# Designing a minibinder against a YopX protein domain

The target was a YopX protein domain-containing protein from Sulfurimonas sp.

Target sequence: MNKELLLNRIQTPDGTFICSRSINDLEEYTDKNGQHYGVEGGLAYQKVLYDKNDYVDASIYTTDDFNTIRENIVWETYGIDGDDELKYVKIKDLELDHIENILILPFLSKTIEEILLSEIKFRK

Starting binder: NEEEEEGFTEEEYLKRLLEFGKILKEKMKEQGKNVSEKKKKYLDQAEKYIKKLEKGEEPSPEEAQSKLMKFAKKILA

Predicted starting complex, target first:
């Protein structure tokens, strides 16, 4: 599988993760010592704000261990019935009937399709 | 074996959208009478949108794909 970015994420020295989930999404964090961190760009680009402070690139790619992928990659959903507020559900936490519905969506990316098929196989 | 990655013709694109509309209706039937009013509303909106696409009344394939994908996520996933 070709290496593709799945999650644009950094980890700060105190162990905090922050991520950017869309091109216009900027997440910022200020730790208890007053140090600032920021990440933006979603999957389109990776930009770290305040990059002279210590941080670790904690991005997740298609080539990472599947336990890491299923634990950290999410599906954005209003629930399988469309009743709920928008929420983020980890791949590992999706109900099987929900996964089956995702897999029939038109224009689902091949990357997401492969991850979901791998999750089904992983559970067996 | 490569799947052919031909660019979709407008007819081929419309055919895929119409096939998806049928799948949505079938999944709604399978869910029976417990389908929420919100979900029924999204299905109705999707059907009206598909009819506009059949008439050639939408501005671009990219916009049609994006909007129909949003409906599909709210109905199924």

All structures and outcomes here were computed, and none was measured in an experiment.

## Helices 1 and 2

Step 1 was F20M+Q31K, and predicted binding was stronger. In binder helix 1, Phe20 had rested against target Pro106, whereas Met20 reached both Pro106 and Phe107. A flexible, nonpolar methionine may fit this hydrophobic loop more easily than a rigid ring. Position 31 made no lasting contact either way, though its contribution was not tested separately. Both swaps were carried forward.

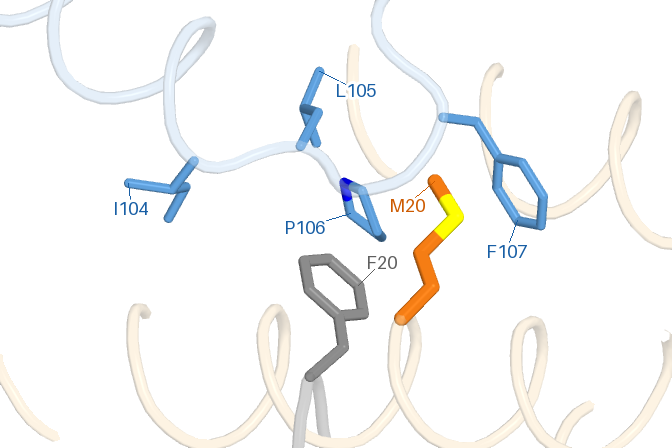
F20M near target Ile104, Leu105, Pro106 and Phe107, with the old side chain gray, the new one orange and target residues blue. Only one of the repeated predictions is pictured each time, with dashes for its possible hydrogen bonds; the description keeps to bonds found in a majority of the models.

Step 2, K39M+Q65R, left predicted affinity about the same. Binder Lys39 had hydrogen-bonded to the backbone of target Ile80 and touched Asp81. Methionine cannot make that bond and lay against target Gly82 instead, while binder Lys31 gained a salt bridge to target Asp81, perhaps compensating. Binder residue 65 touched target Phe107 as either glutamine or arginine. The running best stayed.

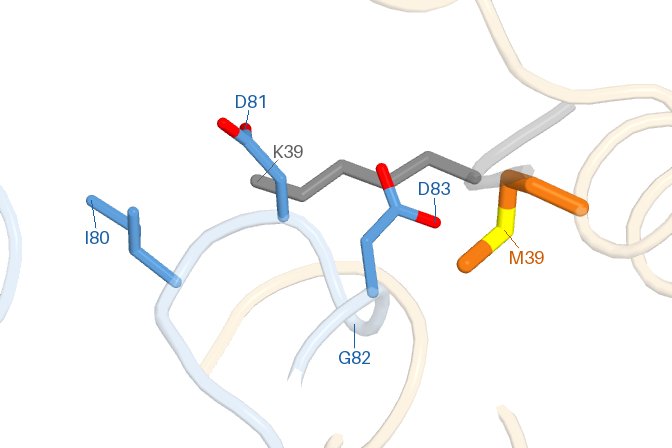
K39M beside target Ile80, Asp81, Gly82 and Asp83.

## The N-terminal tail

Step 3, E4D+F8L, made no real difference to predicted binding. Binder Glu4 had only grazed target Leu108 and Lys110, and Asp4 had no regular partner. Neither did binder position 8, before or after. The tail seemed to offer little to lose here, and neither swap was kept.

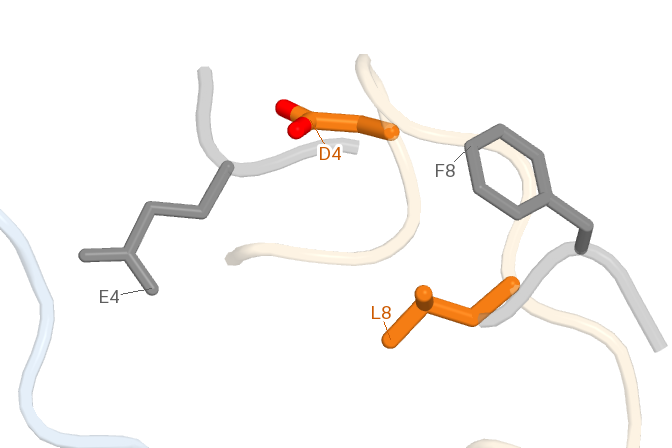
E4D+F8L, with the old binder laid onto the new pose and no target residue near enough to draw.

## Helix 3 and its neighbours

With step 4, K38R+L76Q, predicted affinity decreased sharply. Binder Lys38 had formed a salt bridge with target Asp83, and binder Leu76 had sat against target Asn101 while hydrogen-bonding to it through the backbone. The variant could not be placed reliably and was dropped. Since arginine preserves the charge, the polar glutamine at 76 was the likelier culprit.

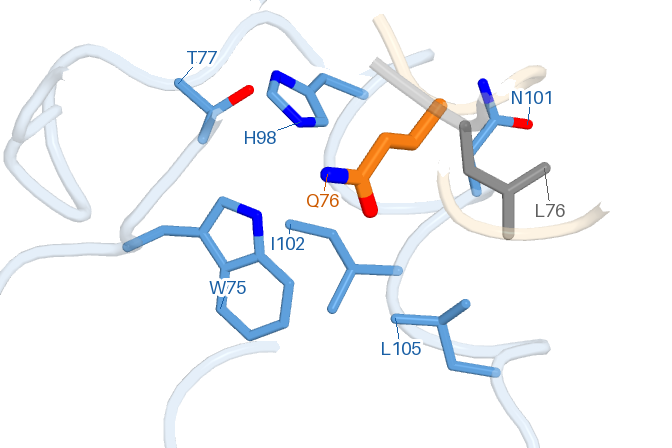
L76Q among target Trp75, His98, Asn101, Ile102 and Leu105.

Step 5 combined I23D+L24A+L76G, and predicted binding was weaker. Binder Asp23 lost the nonpolar contact Ile23 had made with target Ile104, and position 24 stayed off the interface. Binder Gly76 kept the backbone bond to target Asn101 but had no side chain to lay against it. The binder docked differently, plausibly because three hydrophobic side chains had gone at once. The running best stood.

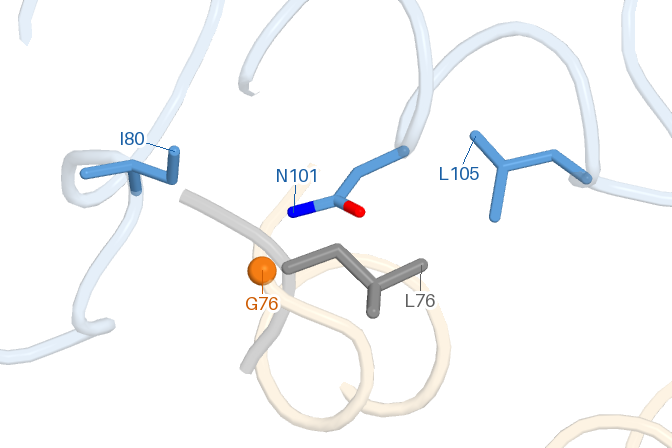
L76G with target Ile80, Asn101 and Leu105.

Step 6, K74V+L76I, brought a large decrease in predicted affinity. Binder Lys74 had lain along target Tyr78 and Gly82, and Leu76 against target Asn101, but the variant had no dependable docking to compare. Both new residues branch at the beta carbon, which can strain a helix, although this step could not assign blame. It was discarded.

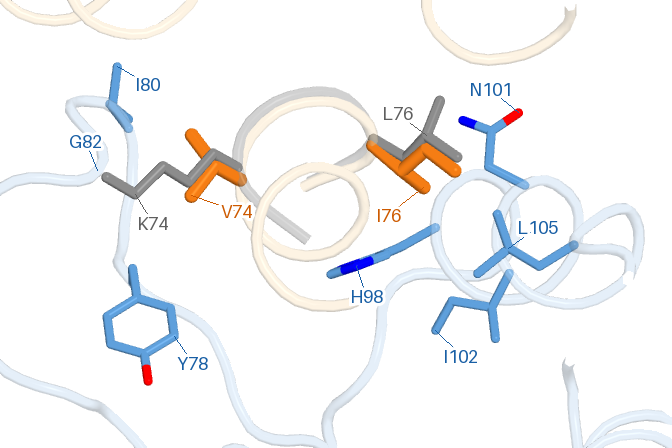
L76I+K74V near target Tyr78, Ile80, Gly82, Asn101 and Leu105.

After step 7, E3S+K73L, predicted binding was essentially unchanged. Binder Leu73 still touched target Trp75 and Tyr78 but gave up the salt bridge Lys73 had made with target Glu76. Binder Ser3 merely brushed target Ser109 and Ile112. The salt bridge therefore looked dispensable in this design, and the running best remained.

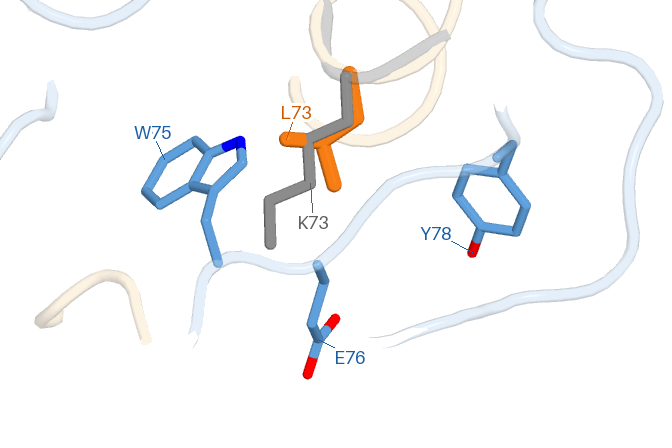
K73L facing target Trp75, Glu76 and Tyr78.

Step 8 tried R16V+K73R, and predicted affinity held about level. Binder Arg73 covered the same target Trp75, Glu76 and Tyr78, trading the salt bridge for a hydrogen bond to the Glu76 backbone. In helix 1, Val16 touched target Pro106 and Phe107, where Arg16 had reached only Phe107, but binder Met69 lost that ring. The exchanges may have cancelled, and neither swap was retained.

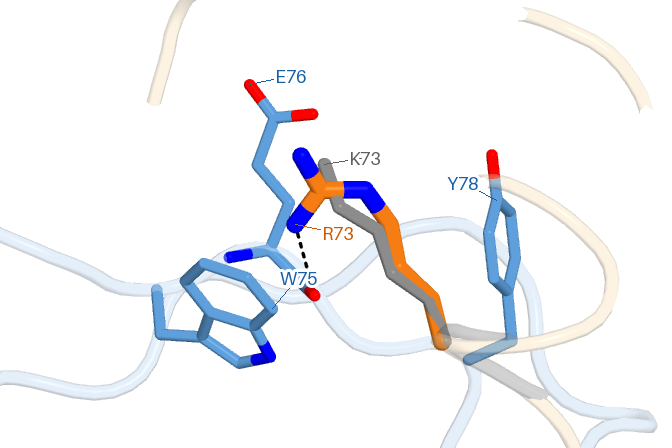
K73R alongside target Trp75, Glu76 and Tyr78.

## The target loops around Phe107 and Gly82

Step 9 was E5F+Q65R+K74V, and predicted binding was much stronger. Binder Glu5 had made no consistent contact, but Phe5 settled against target Phe107. The tail also gained hydrogen bonds, from the Asn1 backbone to target Ser109 and from Glu2 to the backbone of target Glu76. Binder Arg65 stayed on target Phe107, while Val74 kept target Gly82 and let go of Tyr78.

An aromatic pairing that anchored the tail was an attractive explanation, though E5F was never tested alone. Valine was evidently acceptable at 74, which turned suspicion for step 6 toward L76I. All three swaps entered the running best.

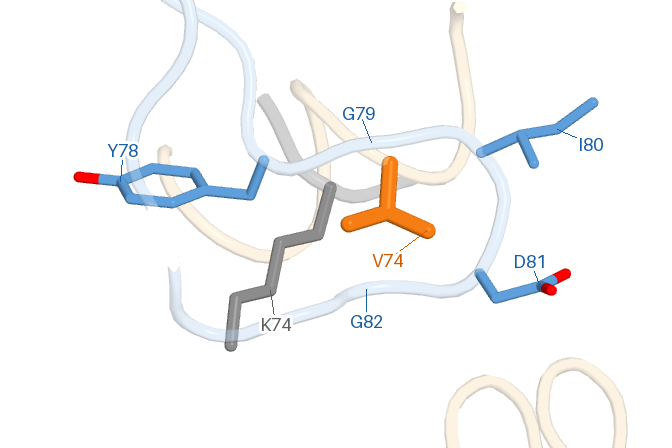
K74V by the target loop from Tyr78 to Gly82.

In step 10, N1Q+K73Y, predicted affinity decreased steeply. Binder Gln1 lost the backbone bond Asn1 had made to target Ser109. Tyr73 touched target Trp75, Glu76 and Tyr78 but lacked the lysine's bond to the Glu76 backbone, and binder Glu2 lost its bonds to both target Glu76 and Ser109. Position 73 had tolerated leucine and arginine earlier, so displacement of the tail, by either swap, seemed the better explanation. Neither was kept.

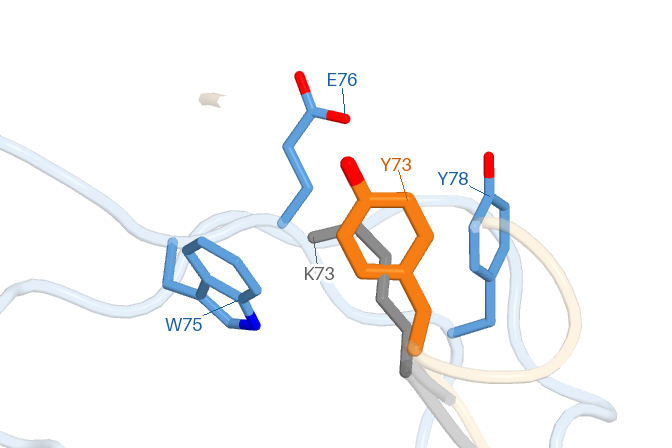
K73Y next to target Trp75, Glu76 and Tyr78.

Step 11, K39R+L43M, increased predicted affinity. In binder helix 2, Arg39 preserved the lysine's hydrogen bond to the backbone of target Ile80, though it no longer nestled against Ile80 and Asp81. Position 43 stayed away from the target. Arginine suits an acidic loop with available carbonyls, but the contacts did not explain the gain. This became the running best.

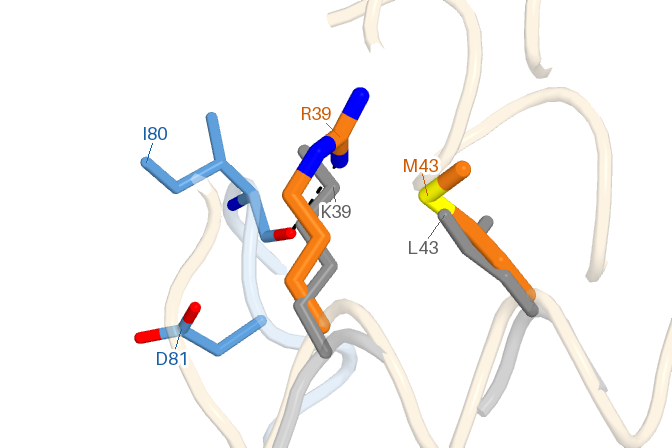
K39R+L43M, shown with target Ile80 and Asp81.

Step 12 made E19I+K27E+V74T, and predicted binding was far weaker. Binder Glu19 had touched target Pro106, Lys27 had hydrogen-bonded to target Asn101, and Val74 had fitted against target Ile80 and Gly82. No trustworthy arrangement emerged for the variant, so it was set aside. Reversing the charge at 27 or putting a hydroxyl beside target Ile80 could each have contributed.

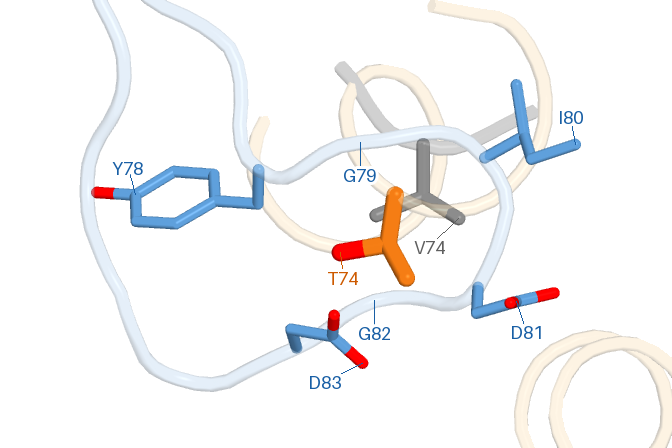
V74T by the target loop from Tyr78 to Asp83, with the variant laid onto the earlier design's pose.

## The tail and the helix faces

For step 13, E2W+E4F, the result was a large decrease in predicted affinity. Binder Glu2 had bonded to the backbones of target Glu76 and Ser109, and Glu4 to those of target Phe107 and Lys110. Trp2 touched only target Phe107, and Phe4 lost contact. These positions seemed to need hydrogen bonding more than aromatic bulk, even though Glu2 sat near the like-charged target Glu76. The running best was unchanged.

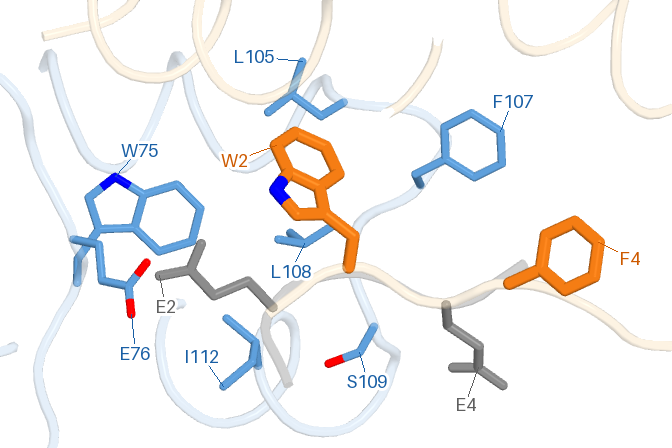
E2W+E4F near target Trp75, Glu76, Phe107 and Ser109.

Step 14, Y13W+R16I+K27L, made predicted binding much weaker. Binder Tyr13 and Arg16 had both touched target Phe107, with Arg16 also bonding to the Pro106 backbone, yet neither replacement held the target. Binder Leu27 lost the lysine's bond to target Asn101 and only skimmed Ile104 and Pro106. The binder moved and tail bonds broke, suggesting that extra hydrophobicity could not replace a specific fit. The swaps were dropped.

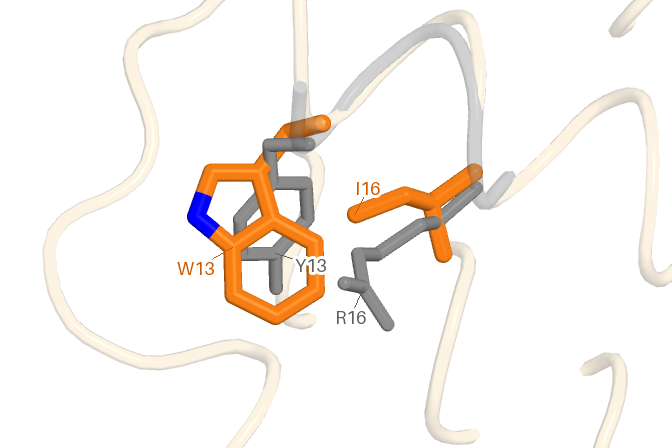
R16I+Y13W, with the old binder laid onto the new pose and no target residue within drawing range.

With step 15, E2L+M20E+L76I, predicted affinity decreased greatly. Binder Leu2 made none of the glutamate's contacts, and Glu20 put a charge against the nonpolar target Pro106 and Phe107. Binder Ile76 kept the backbone bond to target Asn101 and its contact with Leu105, even adding Ile104. The binder shifted and other tail contacts disappeared, so the cost could not be pinned on isoleucine. Nothing was carried forward.

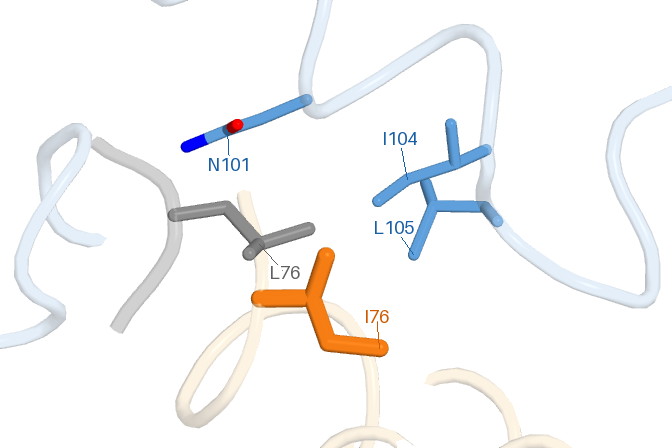
L76I against target Asn101, Ile104 and Leu105.

Step 16 was Y13W+R65E+A77L, and predicted binding was far weaker. Binder Tyr13 and Arg65 had both met target Phe107, and the terminal Ala77 had touched target Ile80. The variant's placement was too uncertain to interpret. Larger residues at 13 and 77 may have crowded the interface, and glutamate would lack arginine's attraction to an aromatic face. The running best stayed.

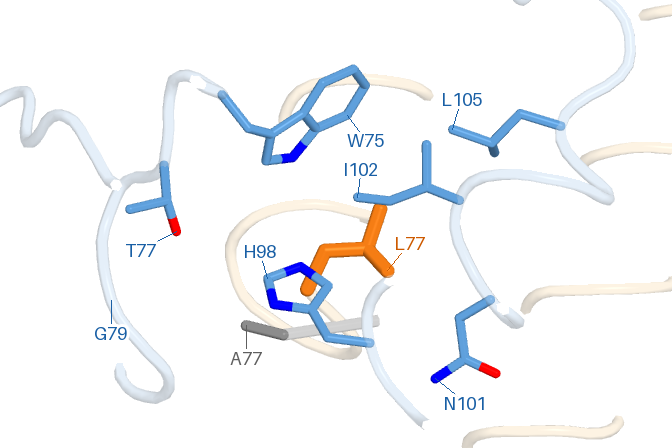
A77L near target Trp75, Thr77, His98 and Leu105, with the variant laid onto the earlier design's pose.

Step 17, N1S+E2D, sharply decreased predicted affinity. Binder Ser1 lost the backbone bond to target Ser109. Asp2 only brushed that serine and lost target Trp75 and Glu76, while binder Glu4 lost its bond to target Lys110. Aspartate keeps the charge but is one carbon shorter, so reach may have mattered. Both swaps were discarded.

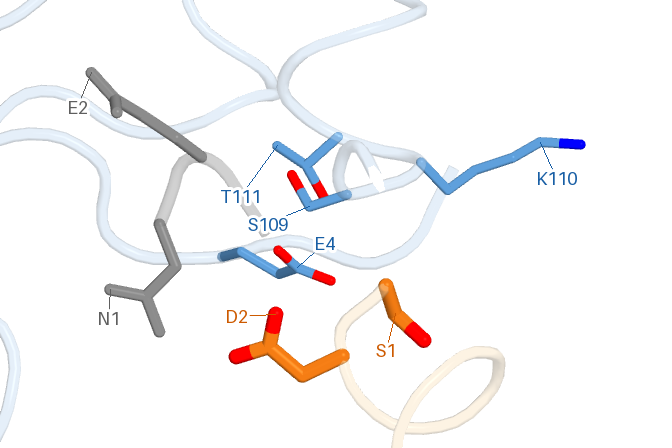
E2D+N1S near target Ser109, Lys110 and Thr111, with the old binder laid onto the new pose.

In step 18, E4D+K38E, predicted binding was much weaker. Binder Asp4 lost the bonds to the target Phe107 and Lys110 backbones and just grazed Ser109. Binder Glu38 left target Asp81, which Lys38 had touched, as like charges might. The binder shifted, and Glu2 lost its bond to target Glu76. E4D had seemed harmless in step 3, but the tail was not yet engaged then. Neither swap was kept.

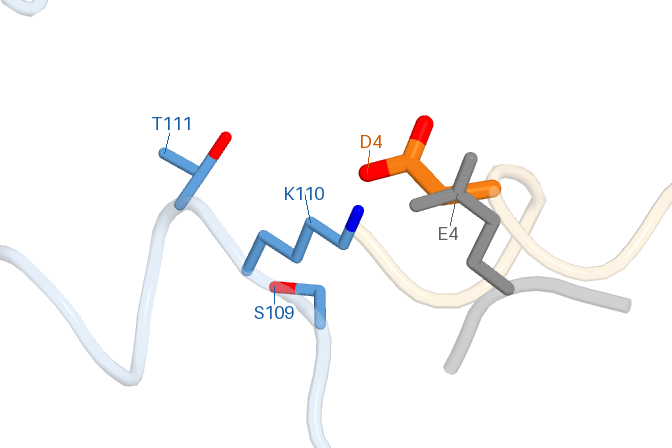
E4D near target Ser109, Lys110 and Thr111, with the old binder laid onto the new pose.

## The resulting complex

The overall best design came from step 11 and carried E5F+F20M+Q31K+K39R+L43M+Q65R+K74V. Its interface was modelled with confidence, and its predicted binding was much stronger than the starting binder's.

Final binder: NEEEFEGFTEEEYLKRLLEMGKILKEKMKEKGKNVSEKRKKYMDQAEKYIKKLEKGEEPSPEEARSKLMKFAKVILA

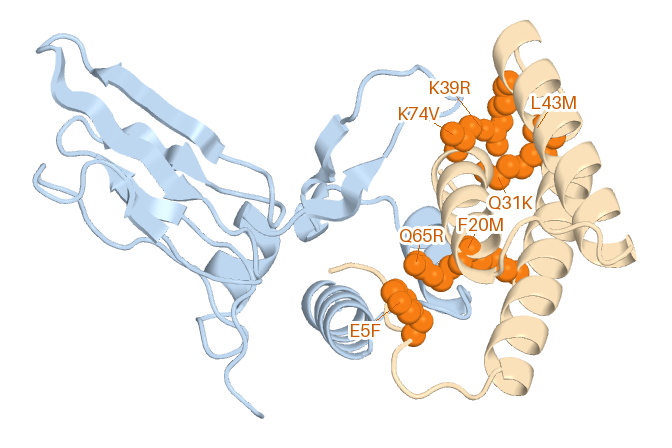
The final complex, with the target pale blue, the binder pale orange and side chains changed from the start as orange spheres.

## What this target wants

The predictions favored a largely nonpolar cradle for target Pro106 and Phe107, built from binder Phe5, Phe8, Tyr13, Leu17 and Met20, with Arg16 and Arg65 alongside and Ile23 reaching target Ile104. They also favored a tail held by hydrogen bonds, with binder Asn1, Glu2 and Glu4 engaging target Glu76, Phe107, Ser109 and Lys110.

Elsewhere, they favored basic residues at binder 38 and 39 facing the acidic target loop around Asp81, and binder Lys27 bonding to target Asn101. On helix 3, Val74 suited target Ile80 and Gly82, and Leu76 suited target Asn101 and Leu105. Binder Lys73 lay by target Glu76 and Tyr78, a position that accepted leucine or arginine before the tail engaged.

The changes to avoid were replacing binder Leu76, shortening the engaged tail's glutamates or making them hydrophobic, enlarging Tyr13, and putting acids at 20, 23, 27, 38 or 65. Every such variant had weaker predicted binding, but each carried several swaps, so the individual lessons remained inferences.